The starting design is a nanobody that sits against a bacterial MqsR family toxin from a type II toxin-antitoxin system.

Target: MEKRKPHYGLDALKMLLLHESTRIVTRSGRLGAAMLGYFDDEAMVSRVIRLVPREFYKSMTTYGNSRIWQDVYRTKDGNVGIYVKLQKSLDGKGVIISFKPLDEEVV

Starting nanobody: QVQLVESGGALVQPGGSLRLSCAASGFTVSKDLIRWYRQAPGKEREWVAGMAGKYYYISYEDSVKGRFTISRDDARNTVYLQMNSLKPEDTAVYYCNVIKKKEYWGQGTQVTVSS

A model of the two together, with the target as the first chain:
């Protein structure tokens, strides 16, 4: 399922992502970020906290659980587009699910 | 040892202003994530504002944006919360918080907004 409004407050997610004890970065997120030159979690977080509400693209549910929403943002680092997917975990942590090159064909 | 001491809570009328202080010891406020939370009677503690000096980043919960301002005085190792245009729903005990190896809280300071 998809919707055109964020499921999570962006600033609340950013606040969770700012400390390692309240942050989760998935293996997929780290792999995608490395392709973009973001080689550690702090570099990824430094970019994610610069997201603005206008960059929101969509919210979507996961295949395995239609009650879990994931918020997608599309942003740029210079000329390179970045697809960022964020979520809150069941225990209340901020999660970077995806951080990867944005392809205009995928938009 | 990490310690946080809040002060400045008071009774104020709706529309009034108040500045809270969080005096810190055992760490440097300019380098850590410092947050303000509040807890109204019978409710869960909720995040209000945060300052991440490492990232030069400040953020606010939606209901206080434009009314509350977080700041710091590095010489006094103190974080402030300036609260303007206060409303009865801002009534709560306000806490400052830091996460180091574990989570630390101050004792809280009571803010009451009532006519």
């Amino acid at each position: 399922m998809e919707k055109r409004k964020p499921h999570y407050g962006l600033d609340a997610l950013k606040m969770l992502l700012l400390h390692e004890s309240t942050r989760i970065v998935t293996r997929s997120g780290r792999l995608g970020a490395a392709m973009l030159g973001y080689f550690d979690d702090e570099a990824m977080v430094s970019r994610v906290i610069r997201l603005v509400p206008r960059e929101f693209y969509k919210s979507m549910t996961t295949y395995g659980n239609s009650r879990i929403w994931q918020d997608v943002y599309r942003t740029k680092d210079g000329n390179v587009g970045i697809y960022v997917k964020l979520q809150k975990s069941l225990d209340g942590k901020g999660v970077i699910i995806s951080f990867k090159p944005l392809d205009e064909e995928v938009v | 040892q990490v310690q946080l001491v809040e002060s400045g809570g008071a009774l104020v009328q709706p529309g009034g202003s108040l500045r809270l202080s969080c005096a810190a010891s055992g760490f440097t406020v300019s380098k850590d994530l410092i947050r303000w939370y509040r807890q109204a009677p019978g409710k869960e503690r909720e995040w209000v504002a945060g300052m991440a000096g490492k990232y030069y980043y400040i953020s606010y919960e939606d209901s206080v944006k434009g009314r509350f301002t977080i700041s710091r005085d590095d010489a006094r190792n103190t974080v402030y919360l300036q609260m303007n245009s206060l409303k009865p729903e801002d009534t709560a005990v306000y806490y400052c918080n830091v996460i180091k190896k574990k989570e630390y809280w101050g004792q809280g300071t009571q803010v009451t907004v009532s006519s």

Residues are numbered sequentially along each chain, not by an antibody scheme. All structures and binding outcomes here are computed predictions, with no measurements behind them.

The nanobody's CDR2 lays Tyr55 and Tyr57 across two helical stretches of the toxin, covering Lys14, Met15, Leu18, Val45, Ser46 and Ile49. Its Leu33 and Ala52 also touch Leu18, while Arg35 and Trp47 rest on Met15. The toxin's Asp11 takes hydrogen bonds from Tyr57 and Ser59 and a salt bridge from Lys65, though the nanobody's Asp62 lies close by. Lys54 pairs with the toxin's Glu42, and CDR3 reaches the toxin's His19 through Ile99.

## Trial 1: positions 33 and 34

With valine in place of Leu33 and methionine in place of Ile34, predicted binding is greatly reduced. Leu33 lies against the toxin's Leu18, while Ile34 makes no steady contact. The variant cannot be placed confidently, and the two mutations' effects cannot be separated.

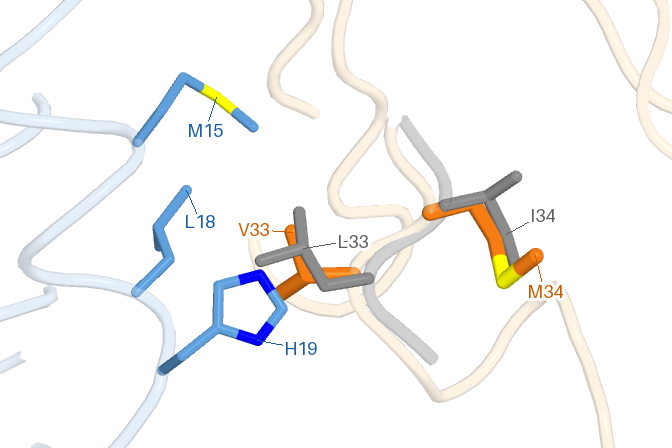
Valine and methionine in place of Leu33 and Ile34 near Met15, Leu18 and His19, with old side chains gray, new ones orange and target residues blue. In every panel, a dashed line is a polar contact in that particular model; the text counts only contacts that most of the models share.

## Trial 2: positions 53 and 55

Serine in place of Gly53 and tryptophan in place of Tyr55 improve predicted binding, giving a new running best. Trp55 keeps the tyrosine's contacts with the toxin's Leu18, Val45, Ser46 and Ile49 and adds Glu42, although Leu33 and Ala52 lose Leu18. The broader ring plausibly covers this patch better, but Ser53, despite lacking steady contacts, may contribute.

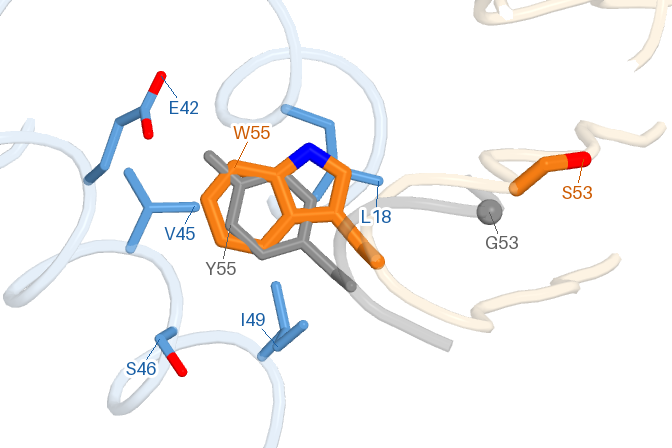
Tryptophan and serine in place of Tyr55 and Gly53, with the target's Leu18, Glu42, Val45, Ser46 and Ile49.

## Trial 3: position 99

With leucine in place of Ile99, the nanobody is predicted to bind worse. Leucine keeps the backbone hydrogen bond and packing with the toxin's His19 and even adds Thr22, so the contacts do not explain the loss.

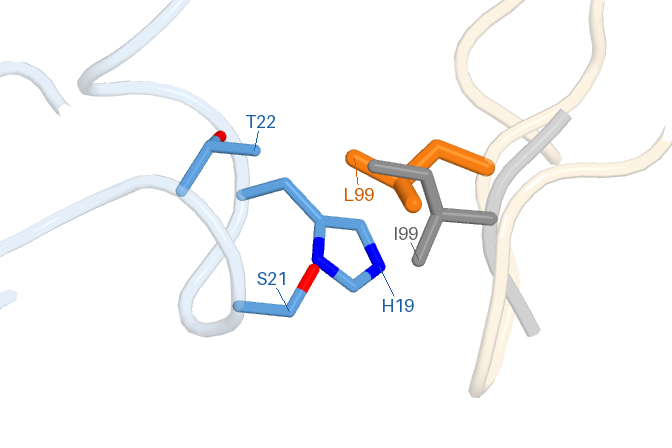
Leucine in place of Ile99, beside the target's His19, Ser21 and Thr22.

## Trial 4: positions 99 and 100

Phenylalanine in place of Ile99, together with tyrosine in place of Lys100, sends computed binding sharply down. Ile99 holds the toxin's His19, which Lys100 only grazes, and the variant has no reliable pose. Either ring might crowd this target loop.

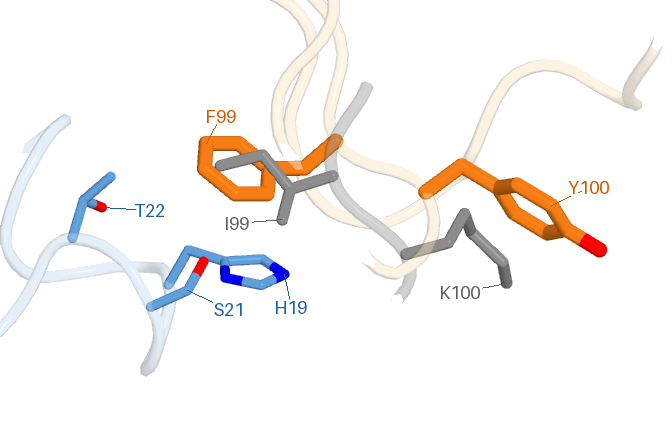
Phenylalanine and tyrosine in place of Ile99 and Lys100, near the target's His19, Ser21 and Thr22.

## Trial 5: position 59

Arginine in place of Ser59 is computed to be strongly unfavorable. The serine's hydroxyl bonds to the toxin's Asp11, and with arginine no convincing complex emerges. Its charge should suit an aspartate, so its length may be the problem.

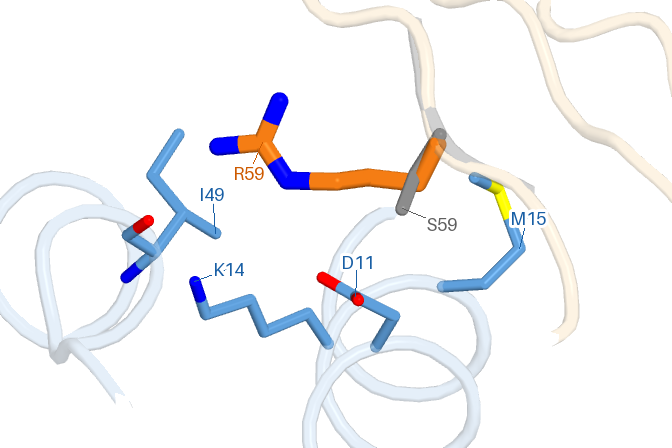
Arginine in place of Ser59, laid onto the earlier pose beside the target's Asp11, Lys14, Met15 and Ile49.

## Trial 6: position 50

Putting leucine in place of Gly50 reduces predicted binding. The glycine just brushes the toxin's Met15, and the variant's placement is uncertain. There may be little room here for a side chain.

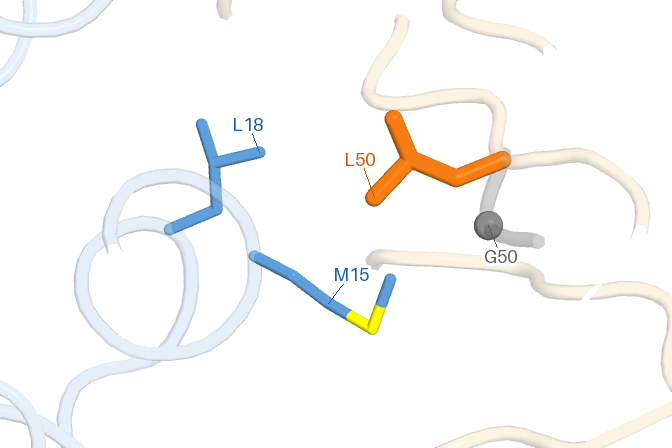
Leucine in place of Gly50, near the target's Met15 and Leu18.

## Trial 7: position 57

With isoleucine in place of Tyr57, the design is expected to be a much weaker binder. The tyrosine bonds to the toxin's Asp11 and spreads over Lys14, Met15, Leu18 and Ile49. The variant finds no dependable pose, suggesting that hydrophobicity alone cannot replace the ring.

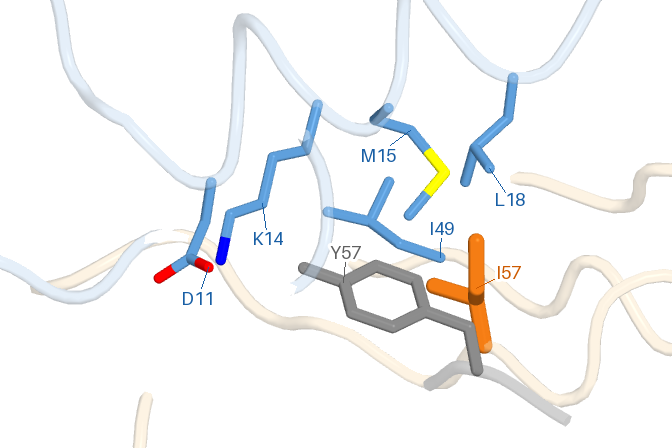
Isoleucine in place of Tyr57, laid onto the earlier pose with the target's Asp11, Lys14, Met15, Leu18 and Ile49.

## Trial 8: position 57

Asparagine in place of Tyr57 lowers predicted binding greatly, again leaving the pose unresolved. An amide can form hydrogen bonds but offers little nonpolar surface to the toxin's Met15, Leu18 and Ile49. Both substitutions point to a need for tyrosine's reach and flat face.

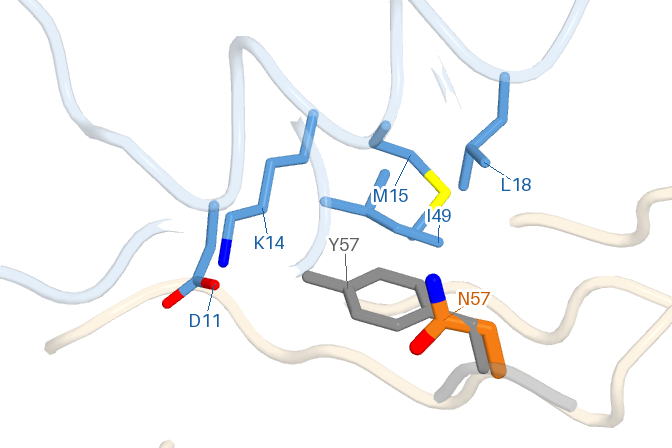
Asparagine in place of Tyr57, laid onto the earlier pose with the target's Asp11, Lys14, Met15, Leu18 and Ile49.

## Trial 9: position 99

With alanine in place of Ile99, computed binding goes up, and this becomes the running best. Alanine retains the backbone bond and packing with the toxin's His19. Leu33 now touches Leu18 and His19, and Arg35 bonds to the backbone of Met15, though Tyr57 loses Lys14. The smaller side chain probably lets CDR1 settle closer.

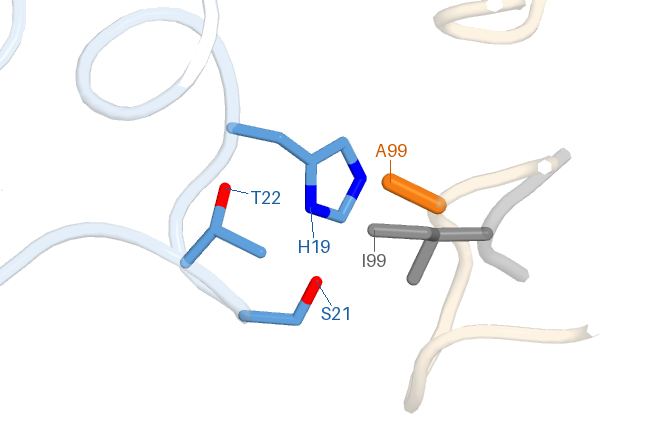
Alanine in place of Ile99, beside the target's His19, Ser21 and Thr22.

## Trial 10: position 33

Valine in place of Leu33 is computed to be favorable and is carried forward. Valine keeps the toxin's His19 but gives up Leu18, which Ala52 regains, and Tyr57 loses its bond to Asp11. These exchanges do not clearly explain the gain. The contrast with trial 1 could reflect the absence of Met34 or the mutations adopted since.

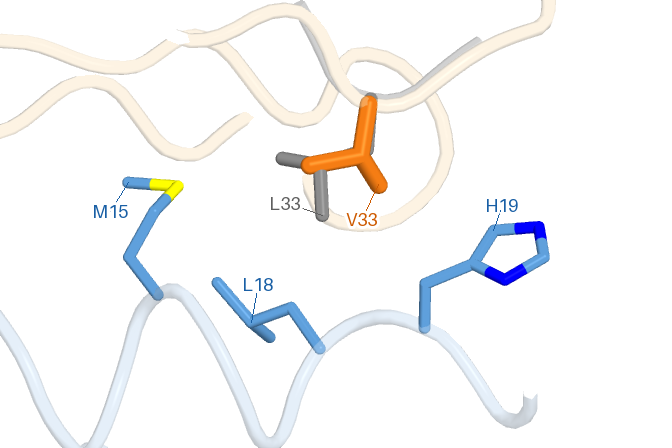
Valine in place of Leu33, near the target's Met15, Leu18 and His19.

## Trial 11: position 102

Valine in place of Lys102 leaves predicted binding essentially unchanged, so the running best stands. The lysine only skims the toxin's Ser21 and valine has no steady contact, consistent with a peripheral position.

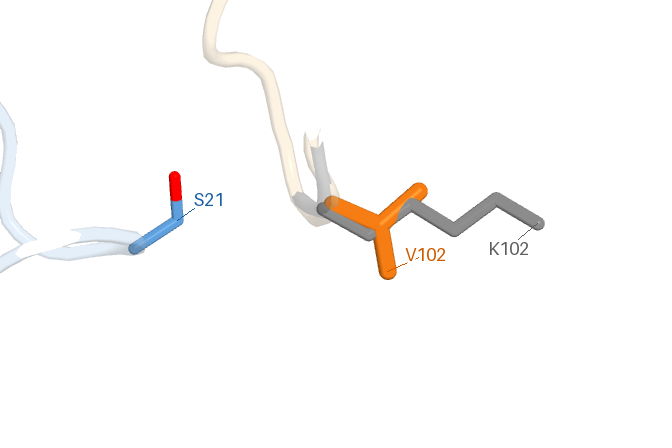
Valine in place of Lys102, near the target's Ser21.

## Trial 12: position 35

With tyrosine in place of Arg35, the nanobody is predicted to bind far worse. Tyrosine preserves the bonds to the toxin's Thr22 and Met15 backbone and adds packing on Leu16. Ser59 and Lys102 also gain packing. However, Ala99 and Lys100 lose their backbone bonds to His19 and Ser21, and Glu103 leaves Thr22. The rigid ring may push CDR3 out of register with this loop.

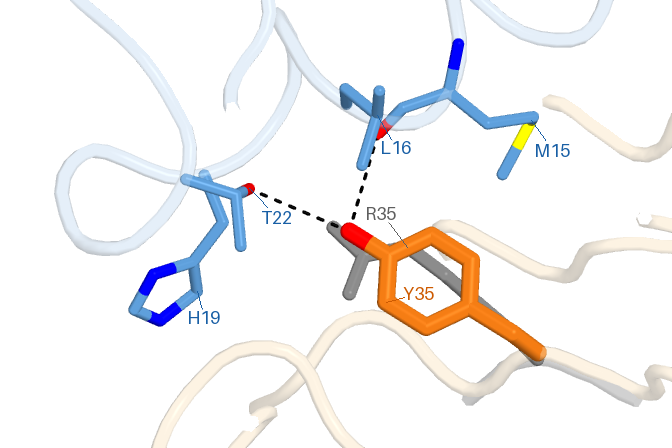
Tyrosine in place of Arg35, with the target's Met15, Leu16, His19 and Thr22.

## Trial 13: positions 32 and 34

Asparagine in place of Asp32 and methionine in place of Ile34 raise computed binding, and both join the running best. Neither position contacts the toxin steadily before or after, while Val33 loses His19 and Ala52 loses its packing on Leu18. The benefit may be indirect, through CDR1 shape or the removed charge, and cannot be assigned to either mutation.

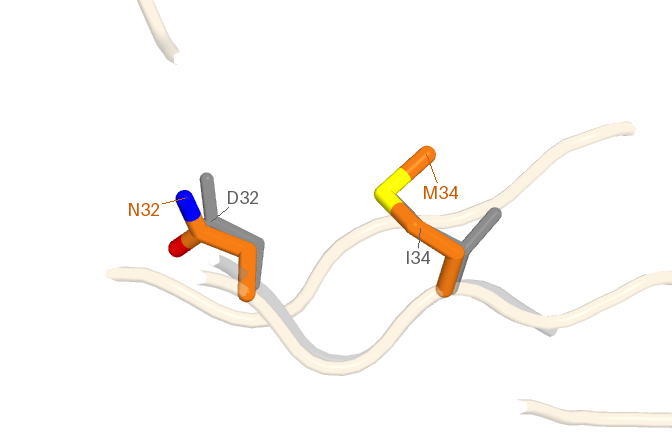
Asparagine and methionine in place of Asp32 and Ile34, with no target residue close enough to draw.

## Trial 14: position 55

Alanine in place of Trp55 is expected to give a far weaker binder. The tryptophan bonds to the backbone of the toxin's Leu18 and lies against Leu18, Glu42, Val45 and Ser46. Alanine keeps none of this, presumably because a methyl group cannot span the patch.

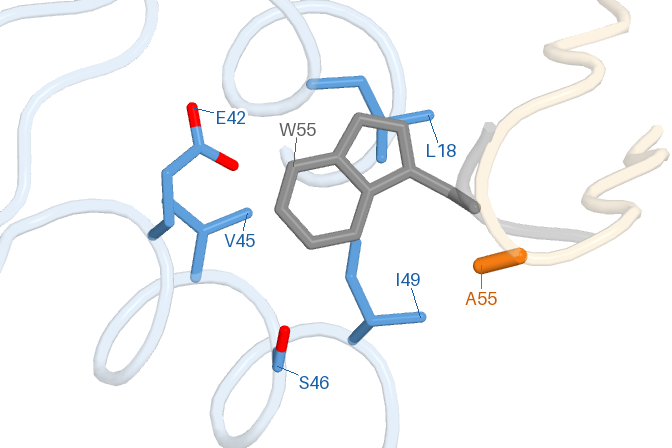
Alanine in place of Trp55, with the target's Leu18, Glu42, Val45, Ser46 and Ile49.

## Trial 15: positions 52 and 99

When leucine goes in place of Ala52 and valine in place of Ala99, predicted binding drops steeply. The alanines sit by the toxin's Leu18 and His19 respectively, and the variant has no trustworthy pose. Added bulk at either site could be responsible.

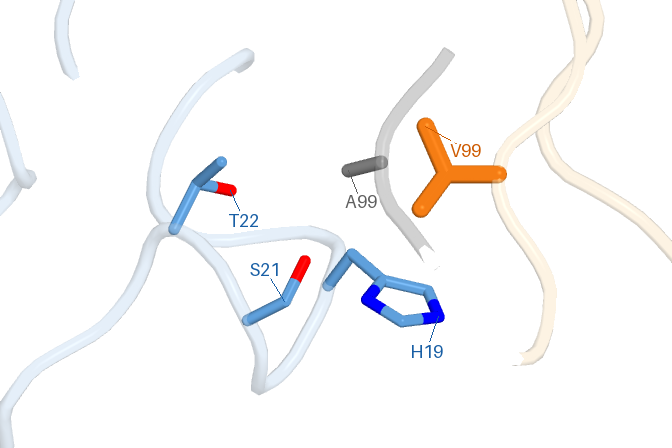
Valine in place of Ala99, near the target's His19, Ser21 and Thr22.

## Trial 16: position 50

Tyrosine in place of Gly50 is computed to be highly unfavorable. The glycine's slight contact with the toxin's Met15 gives way to an unsettled pose, as with leucine, reinforcing the inference that space is tight.

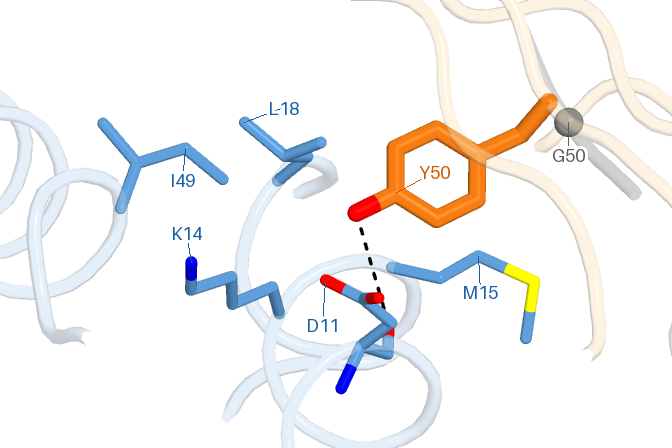
Tyrosine in place of Gly50, with the target's Asp11, Lys14, Met15, Leu18 and Ile49.

## The best design

The overall best comes from trial 13 and carries Asn32, Val33, Met34, Ser53, Trp55 and Ala99. It has a confidently modelled interface and is predicted to bind far better than the start.

Final nanobody: QVQLVESGGALVQPGGSLRLSCAASGFTVSKNVMRWYRQAPGKEREWVAGMASKWYYISYEDSVKGRFTISRDDARNTVYLQMNSLKPEDTAVYYCNVAKKKEYWGQGTQVTVSS

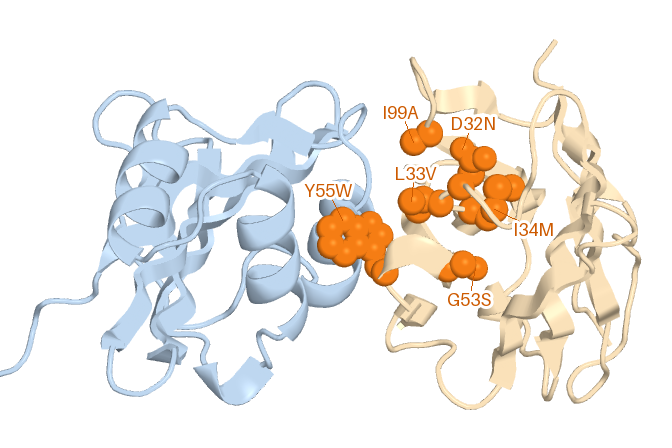
The final complex, with the target pale blue, the nanobody pale orange and side chains that differ from the start as orange spheres.

## What this target wants

The predictions favor broad aromatics on the toxin's helices: Trp55 over Leu18, Glu42, Val45 and Ser46, and Tyr57 over Lys14, Met15, Leu18 and Ile49. They also favor compact residues nearby, with Gly50 beside Met15, Val33 at Leu18 and Ala99 against His19.

Among polar contacts, they prefer a short Ser59 bonding to Asp11 and a flexible Arg35 reaching Thr22 and the Met15 backbone. Arginine is compatible with CDR3's backbone bonds to His19 and Ser21. The Lys54 and Lys65 salt bridges and Trp47 packing persist but are untested.

The changes to avoid are shrinking the aromatics at 55 or 57, adding bulk at 50 or 59, and putting tyrosine at 35 or leucine at 99. Extra contact alone does not ensure better predicted binding.